Designing a minibinder for a rosid mitochondrial glycoprotein family protein

The target was a mitochondrial glycoprotein family protein from rosids, or possibly one domain of it.

Target sequence: MQKSAFQGNILRLIRNEIDYELDHSPPLQPPSSFGPFTIDERPGEQWISLRRRFGEKEEIKIEATMFDKSVPTSKSTRTEPEYILHITFIVNISKVGSNEALEIMCSAWPNTIEISKLCLRKSDKSSPSAYGGPEFEELDDSLQDALYQFLEERGISDDFAVLLHQYMKNKGKCEYVRWMESVKSYVEQK

Starting binder sequence: RRRRRRRRDGDFFDSERLEEIADILQELNYDLLRARLRYDDEEGQRELEEVLNRVRYYFRKLQGGDPDAIDLFEDAVDEFRQILEELLRQ

The two are predicted to dock like this:
Amino acid sequence: MQKSAFQGNILRLIRNEIDYELDHSPPLQPPSSFGPFTIDERPGEQWISLRRRFGEKEEIKIEATMFDKSVPTSKSTRTEPEYILHITFIVNISKVGSNEALEIMCSAWPNTIEISKLCLRKSDKSSPSAYGGPEFEELDDSLQDALYQFLEERGISDDFAVLLHQYMKNKGKCEYVRWMESVKSYVEQK
Amino acid sequence: RRRRRRRRDGDFFDSERLEEIADILQELNYDLLRARLRYDDEEGQRELEEVLNRVRYYFRKLQGGDPDAIDLFEDAVDEFRQILEELLRQ
């Protein structure tokens, strides 16, 4: 009796939270694509994959994790910062018939893309590259600009960052509601 | 047996130290995503993500001024790297 009354209160609080989320800021049905990319998303996972073809020979795969909270670097942090959310992602560009792929390590800030590093990777697992290249910021400015243009031509631009942030915010709502439903089901079972 | 840390020498978790710790976390984020790109081992990928979530949790504790989380953060990073190493051997 006392135990079931306690469980009833937990269930009421969980139901109220779910109802609040659904009434106040309901998650939207996520799209299956945005821009030129098809989205592969699995419920319960904290990442998504995007893919497209570009031209006749390029296959592009993007792996992106859900939001991380980030403190701005020392250059951008002067006052107590509001957490700045970013999305970590890697762009993998492979060519049909090649055993090499270009991996571009990136962050999506709320409305801009940042490249952190480039790697050329062979498909075999055991190749420790002898030289991993310089830091991206050490590259010539014209080369940096060309690499950003290269991504933009493939649909990976500041607009992509906006779309990815919108998608991940919605995925966060979906995952939270799903998690609460799972907790509710656990408490309800006999 | 508990241990008491020194807290009086000021900037135990100043912005420079937090920036270094954030760089470690970002490296692990990329390692997880590379594992997804390169390997078809969903169980291994899930194990990496679970440990990375603990690294993220301890990082947030450090940002919040809880210096006791540093050892737990480092332990989780080591665990992540061990799992990654095992995945690379397969």

All structures and outcomes described here were computed rather than measured, so they remain unverified predictions.

The first candidate carried Y30R, in the binder's first helix. The tyrosine had rested against the target's T88, I90 and M105, with hydrogen bonds to S116 and the backbone of C106. Predicted binding was reduced. Arginine kept only the bond to S116, and the binder shifted, losing contacts elsewhere with target T88, Q46 and W47. A flexible, charged side chain was probably a poor substitute for a ring on this largely nonpolar patch.

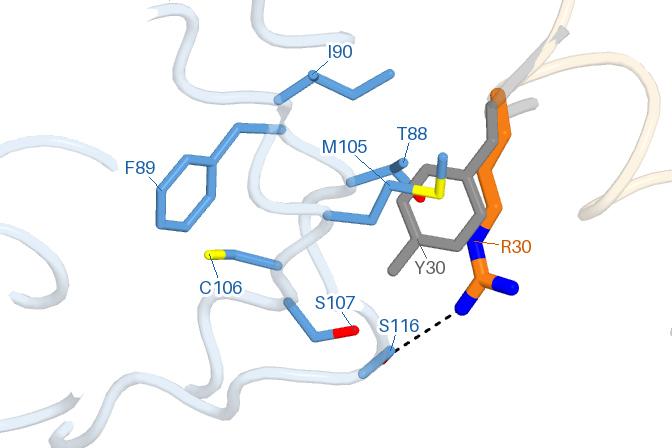
Y30R, with the old side chain in gray, the new one in orange, and target residues including T88, I90, M105 and S116 in blue. Each close-up shows one of several predicted models, with close polar atoms joined by dashes; the discussion ignores those that don't recur across predictions.

One turn along the helix, L33Y replaced a leucine nestled among the target's strand residues E63, A64, T88, F89 and I90. This candidate ranked far worse than the starting design. The binder could no longer be placed reliably on the target, which suggested that the site could not accommodate tyrosine's larger ring and polar tip.

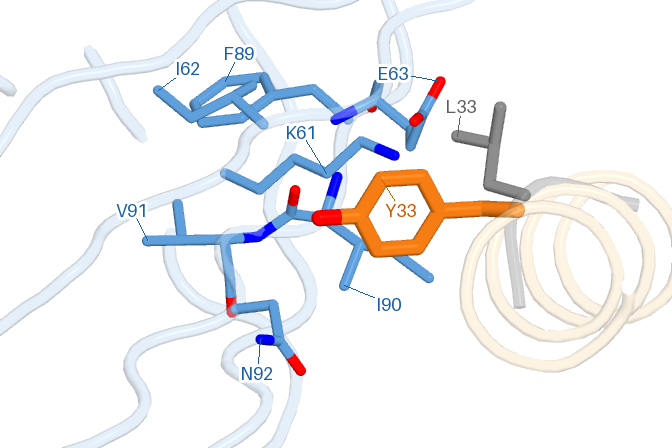
L33Y laid onto the earlier pose, near target E63, F89 and I90.

F59Y added a hydroxyl to a phenylalanine in the second helix that had made no lasting contact with the target. Predicted affinity rose, and this candidate became the baseline. The tyrosine lay against target K69, while binder Q63 gained hydrogen bonds to target S70 and binder N29 settled against target D68. The more polar ring may have suited this polar stretch and helped seat its neighbors.

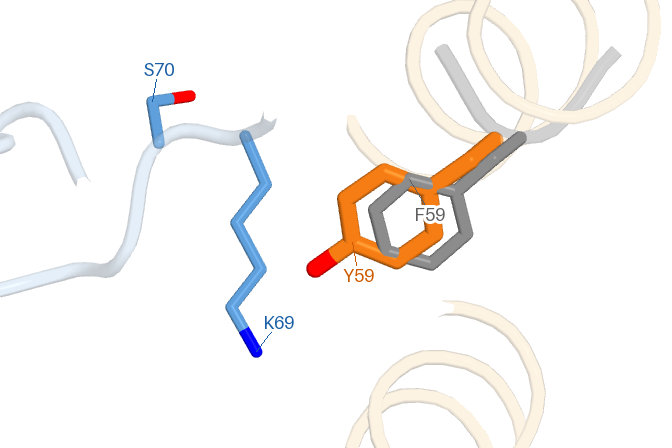
F59Y beside target K69 and S70.

Next, R46E reversed the charge of a second-helix arginine that had no consistent partner on the target. The candidate was predicted to bind worse. Glutamate found no partner either. Binder E49 gained a hydrogen bond to target Q46, and the backbone of binder Q90 lost one to target K125, but this exchange did not clearly explain the result.

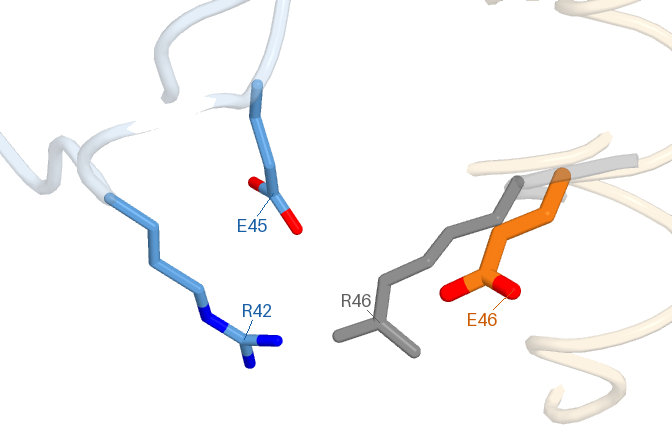
R46E with target R42 and E45.

E49S shortened a nearby glutamate that had touched target W47 and hydrogen-bonded to the backbone of target Q46. Predicted binding improved, and the mutation joined F59Y in the baseline. Serine gave up that bond but stayed against W47. Binder R56 now leaned on target D68, while the bond from binder Q90 to target K125 disappeared. Perhaps a small, neutral side chain was easier to accommodate beside the tryptophan than a charged one.

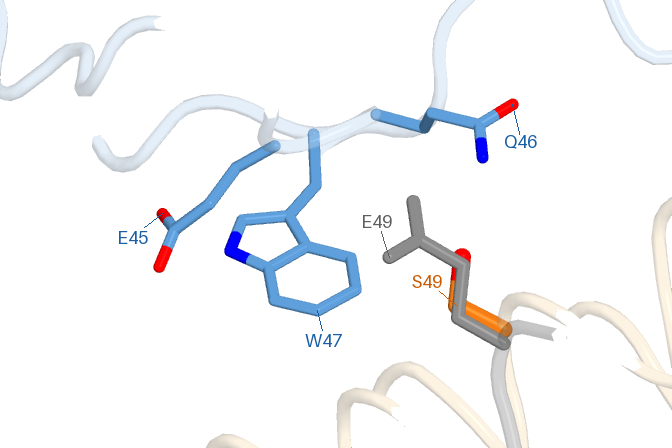
E49S next to target E45, Q46 and W47.

The following candidate combined R7L with L33Y. Binder R7, in a loop, had no regular target contact, whereas L33 touched the target's E63, A64, T65, T88, F89 and I90. Predicted affinity fell sharply, and no dependable binding arrangement emerged. Since L33Y alone had done the same, the tyrosine was the likely cause, and the effect of R7L could not be separated out.

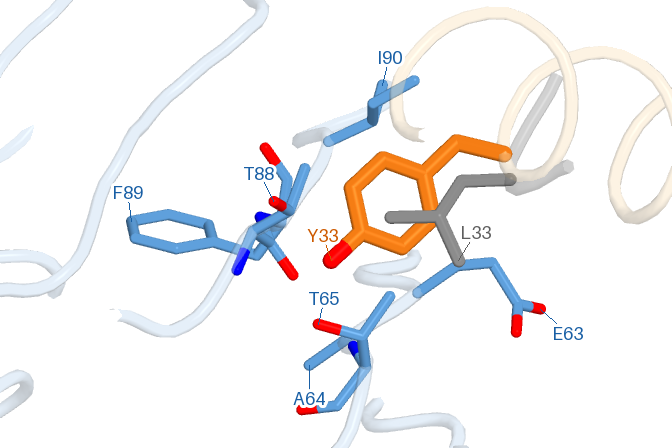
L33Y from the double mutant, laid onto the earlier pose among target E63, T65, T88 and I90.

In the second helix, N53S changed an asparagine that hydrogen-bonded to target Q46. Predicted binding was essentially unchanged, so the baseline kept N53. Serine also bonded to Q46, suggesting that either small polar side chain could do the job.

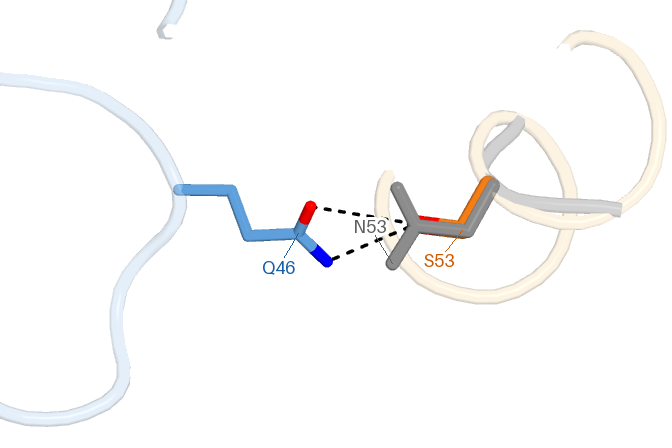
N53S beside target Q46.

L37W put tryptophan in place of a first-helix leucine that lay against the target's K61, E63, I90 and N92. The result ranked far worse. Tryptophan still reached K61 and N92 but lost E63 and I90, and the binder moved. Its Q26 traded target T88 for H86 and S107, and its R56 left target D68. The bulky ring probably could not fit without displacing the helix.

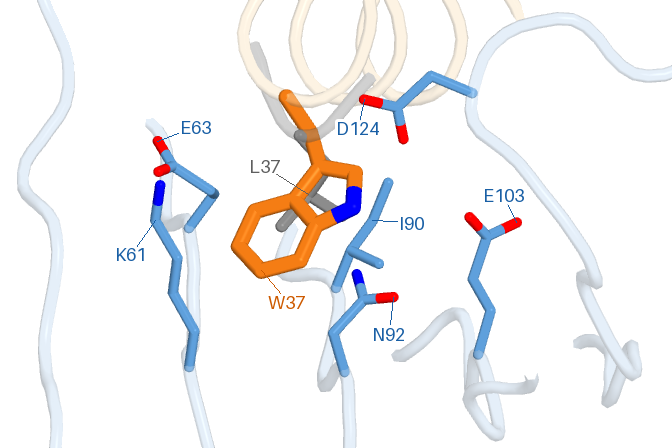
L37W among target K61, E63, I90 and N92.

With R7K, one positive residue replaced another at a binder loop position that had no sustained contact with the target. The candidate ranked about the same and was not carried forward. Lysine did not engage the target either, as might be expected of a conservative change outside the interface.

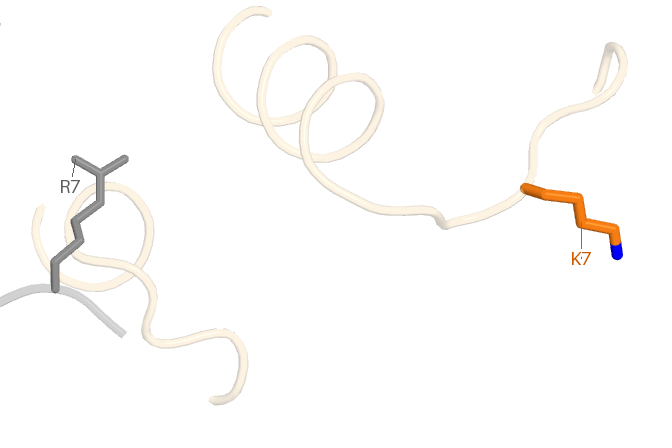
R7K, with the old binder laid onto the new pose and no target residue close enough to draw.

E42F exchanged a second-helix glutamate, which formed a salt bridge with target R42, for phenylalanine. Predicted affinity fell. The ring made no stable target contact, and binder Q26 moved from target T88 to H86 and S107. Giving up a pair of opposite charges with no packing in return was the likely cost.

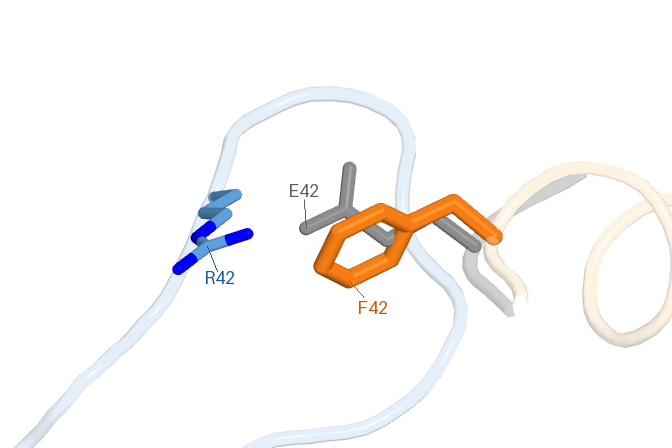
Binder mutation E42F near target R42.

L33I swapped leucine for its isomer at the site formed by target E63, A64, T65, T88, F89 and I90. This candidate was predicted to bind far worse. Isoleucine held on to E63, T65 and I90 but lost A64, T88 and F89, and binder R36 ended up near the similarly charged target R42. Isoleucine is as large and as oily as leucine but branches closer to the backbone. Taken with the tyrosine result, this suggested that the site selected for leucine's particular shape.

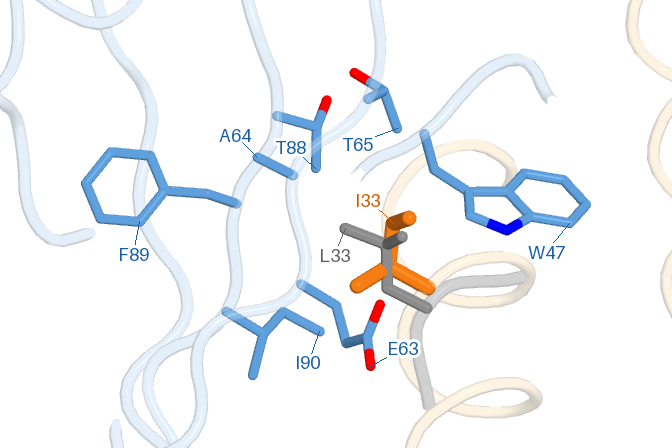
L33I surrounded by target E63, A64, T65, T88, F89 and I90.

At the neighboring position, R34L replaced an arginine that only grazed the target's I90, E103 and M105. It ranked worse than the baseline. Leucine did pack against I90 and M105, while binder Q26 switched its hydrogen bond from target T88 to S107. The added packing may not have made up for removing a positive charge near the acidic E103.

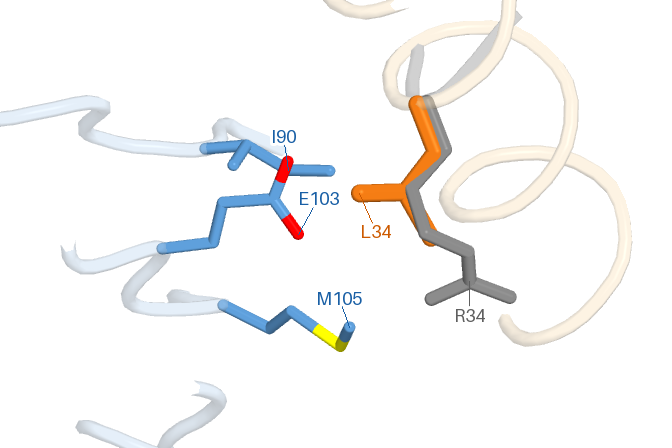
R34L near target I90, E103 and M105.

L32R introduced a charge where a first-helix leucine had rested on target W47. Predicted binding was greatly reduced. With no trustworthy placement of the binder, there were no new contacts to interpret. Arginine can stack on tryptophan in other settings, but this position seemed to need a nonpolar side chain.

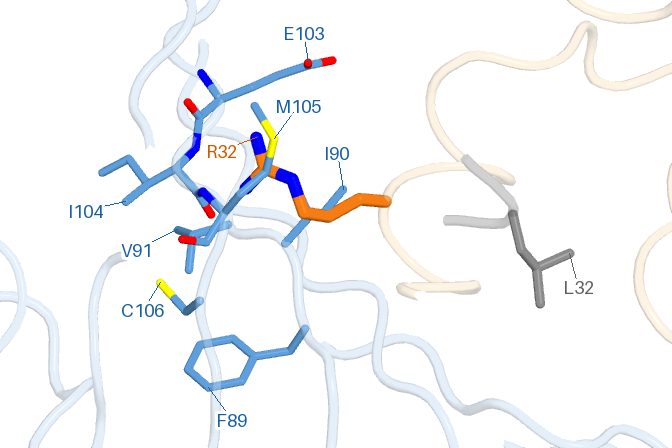
L32R laid onto the earlier pose, with target residues including F89, I90, E103 and M105.

L37S placed a small polar residue where leucine had contacted target K61, E63, I90 and N92. The candidate was predicted to bind worse. Serine merely brushed target E63, N92 and E103, although binder Q26 gained a bond to target S107 and binder Y39 met target K125. Serine apparently underfilled a space that tryptophan had overfilled, pointing to a medium-sized hydrophobic residue as the better match.

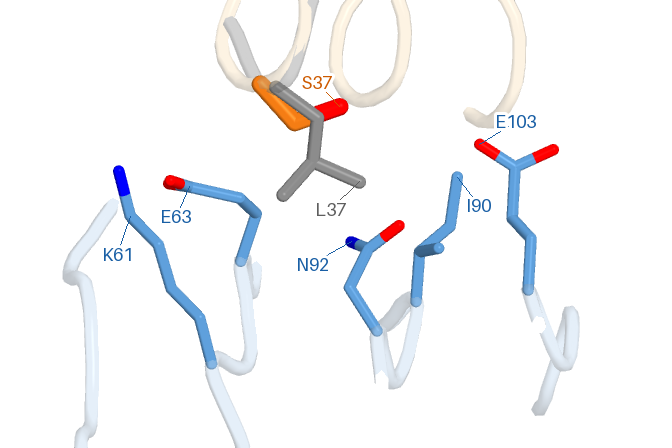
L37S with target K61, E63, I90, N92 and E103.

Another candidate paired L25A with R36Y in the first helix. L25 had only skimmed target D68 and K69. R36 had lain against target W47 and E63, forming a salt bridge with E63 and a hydrogen bond to the target's S49. Predicted affinity fell steeply, and the binder had no well-defined position. Losing the arginine's network was a plausible cause, since tyrosine cannot supply its charge, but neither mutation was tested alone.

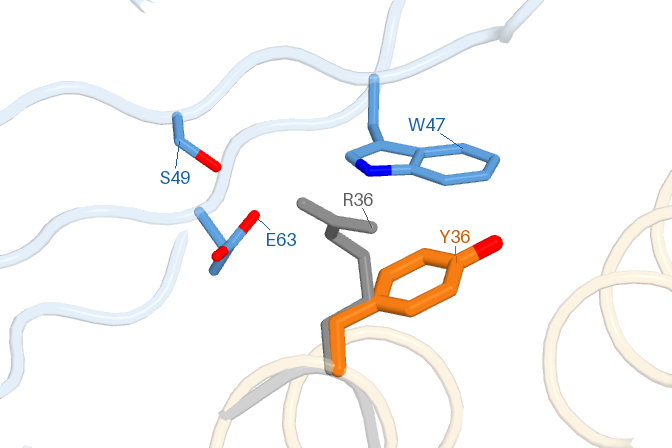
R36Y beside target W47, S49 and E63.

Y30F and L32F were then made together. Binder Y30 had contacted target T88, I90, M105, C106 and S116, hydrogen-bonding to S116 and the C106 backbone, while L32 had touched target W47. The pair ranked better and became the baseline. F30 kept the tyrosine's packing without its hydrogen bonds, F32 stayed on W47, and binder Y59 regained contact with target K69. Given the earlier Y30R result, the ring at position 30 probably mattered more than the hydroxyl, and F32 may have offered W47 a broader nonpolar face. The gain could not be assigned to either mutation alone.

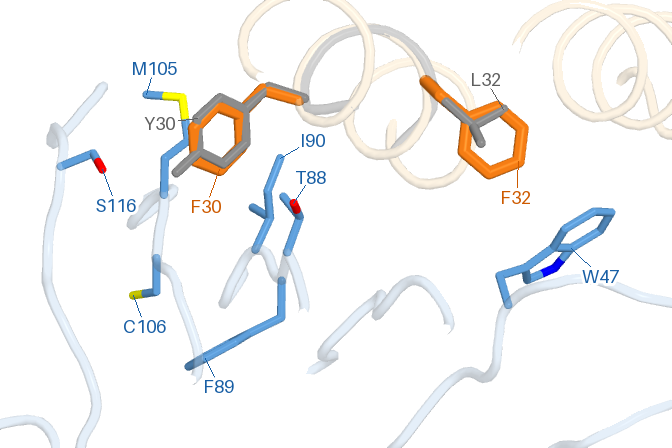
Y30F and L32F with target residues including W47, T88, I90, M105 and S116.

That candidate was the best overall. It carried Y30F, L32F, E49S and F59Y, and ranked far better than the starting design, with a confidently predicted interface.

Final binder sequence: RRRRRRRRDGDFFDSERLEEIADILQELNFDFLRARLRYDDEEGQRELSEVLNRVRYYYRKLQGGDPDAIDLFEDAVDEFRQILEELLRQ

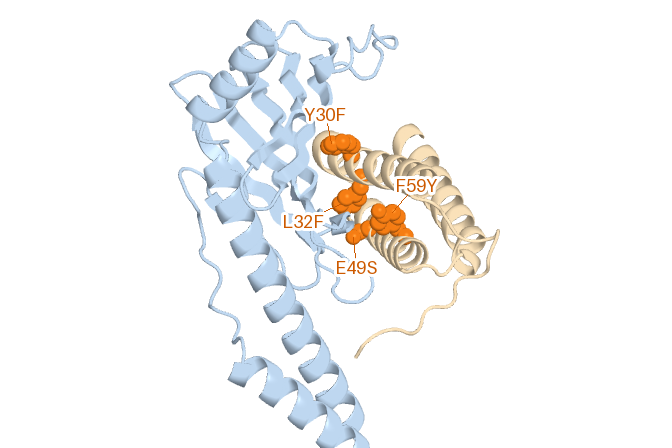
The final complex, with the target in pale blue, the binder in pale orange and the side chains that differ from the start as orange spheres.

For this target, the predictions favored a helix that laid closely fitting hydrophobic side chains across the target's strands. Binder position 33 preferred leucine against target E63 to T65 and T88 to I90, and position 37 preferred leucine against target K61, E63, I90 and N92. An aromatic ring suited position 30, over target I90 and M105, and a nonpolar residue suited position 32, on target W47. Phenylalanine at both was the best combination tried.

Polar contacts surrounded this core. The best design kept salt bridges from binder R36 to target E63 and from binder E42 to target R42. It also kept the untested links from binder R38 to target E103 and from binder Q26 and N29 to target T88. Along the second helix, the predictions favored serine over glutamate at 49, tyrosine over phenylalanine at 59 and arginine over glutamate at 46, while position 53 accepted asparagine or serine.

The changes to avoid, by these predictions, were larger rings at 33 or 37, different branching at 33, a small polar residue at 37, arginine at 30 or 32, and L25A together with R36Y. Trading the binder's charged R34 or E42 for a hydrophobic residue was also disfavored, so nonpolar side chains appeared to belong where they fitted the core, with complementary charges kept around it.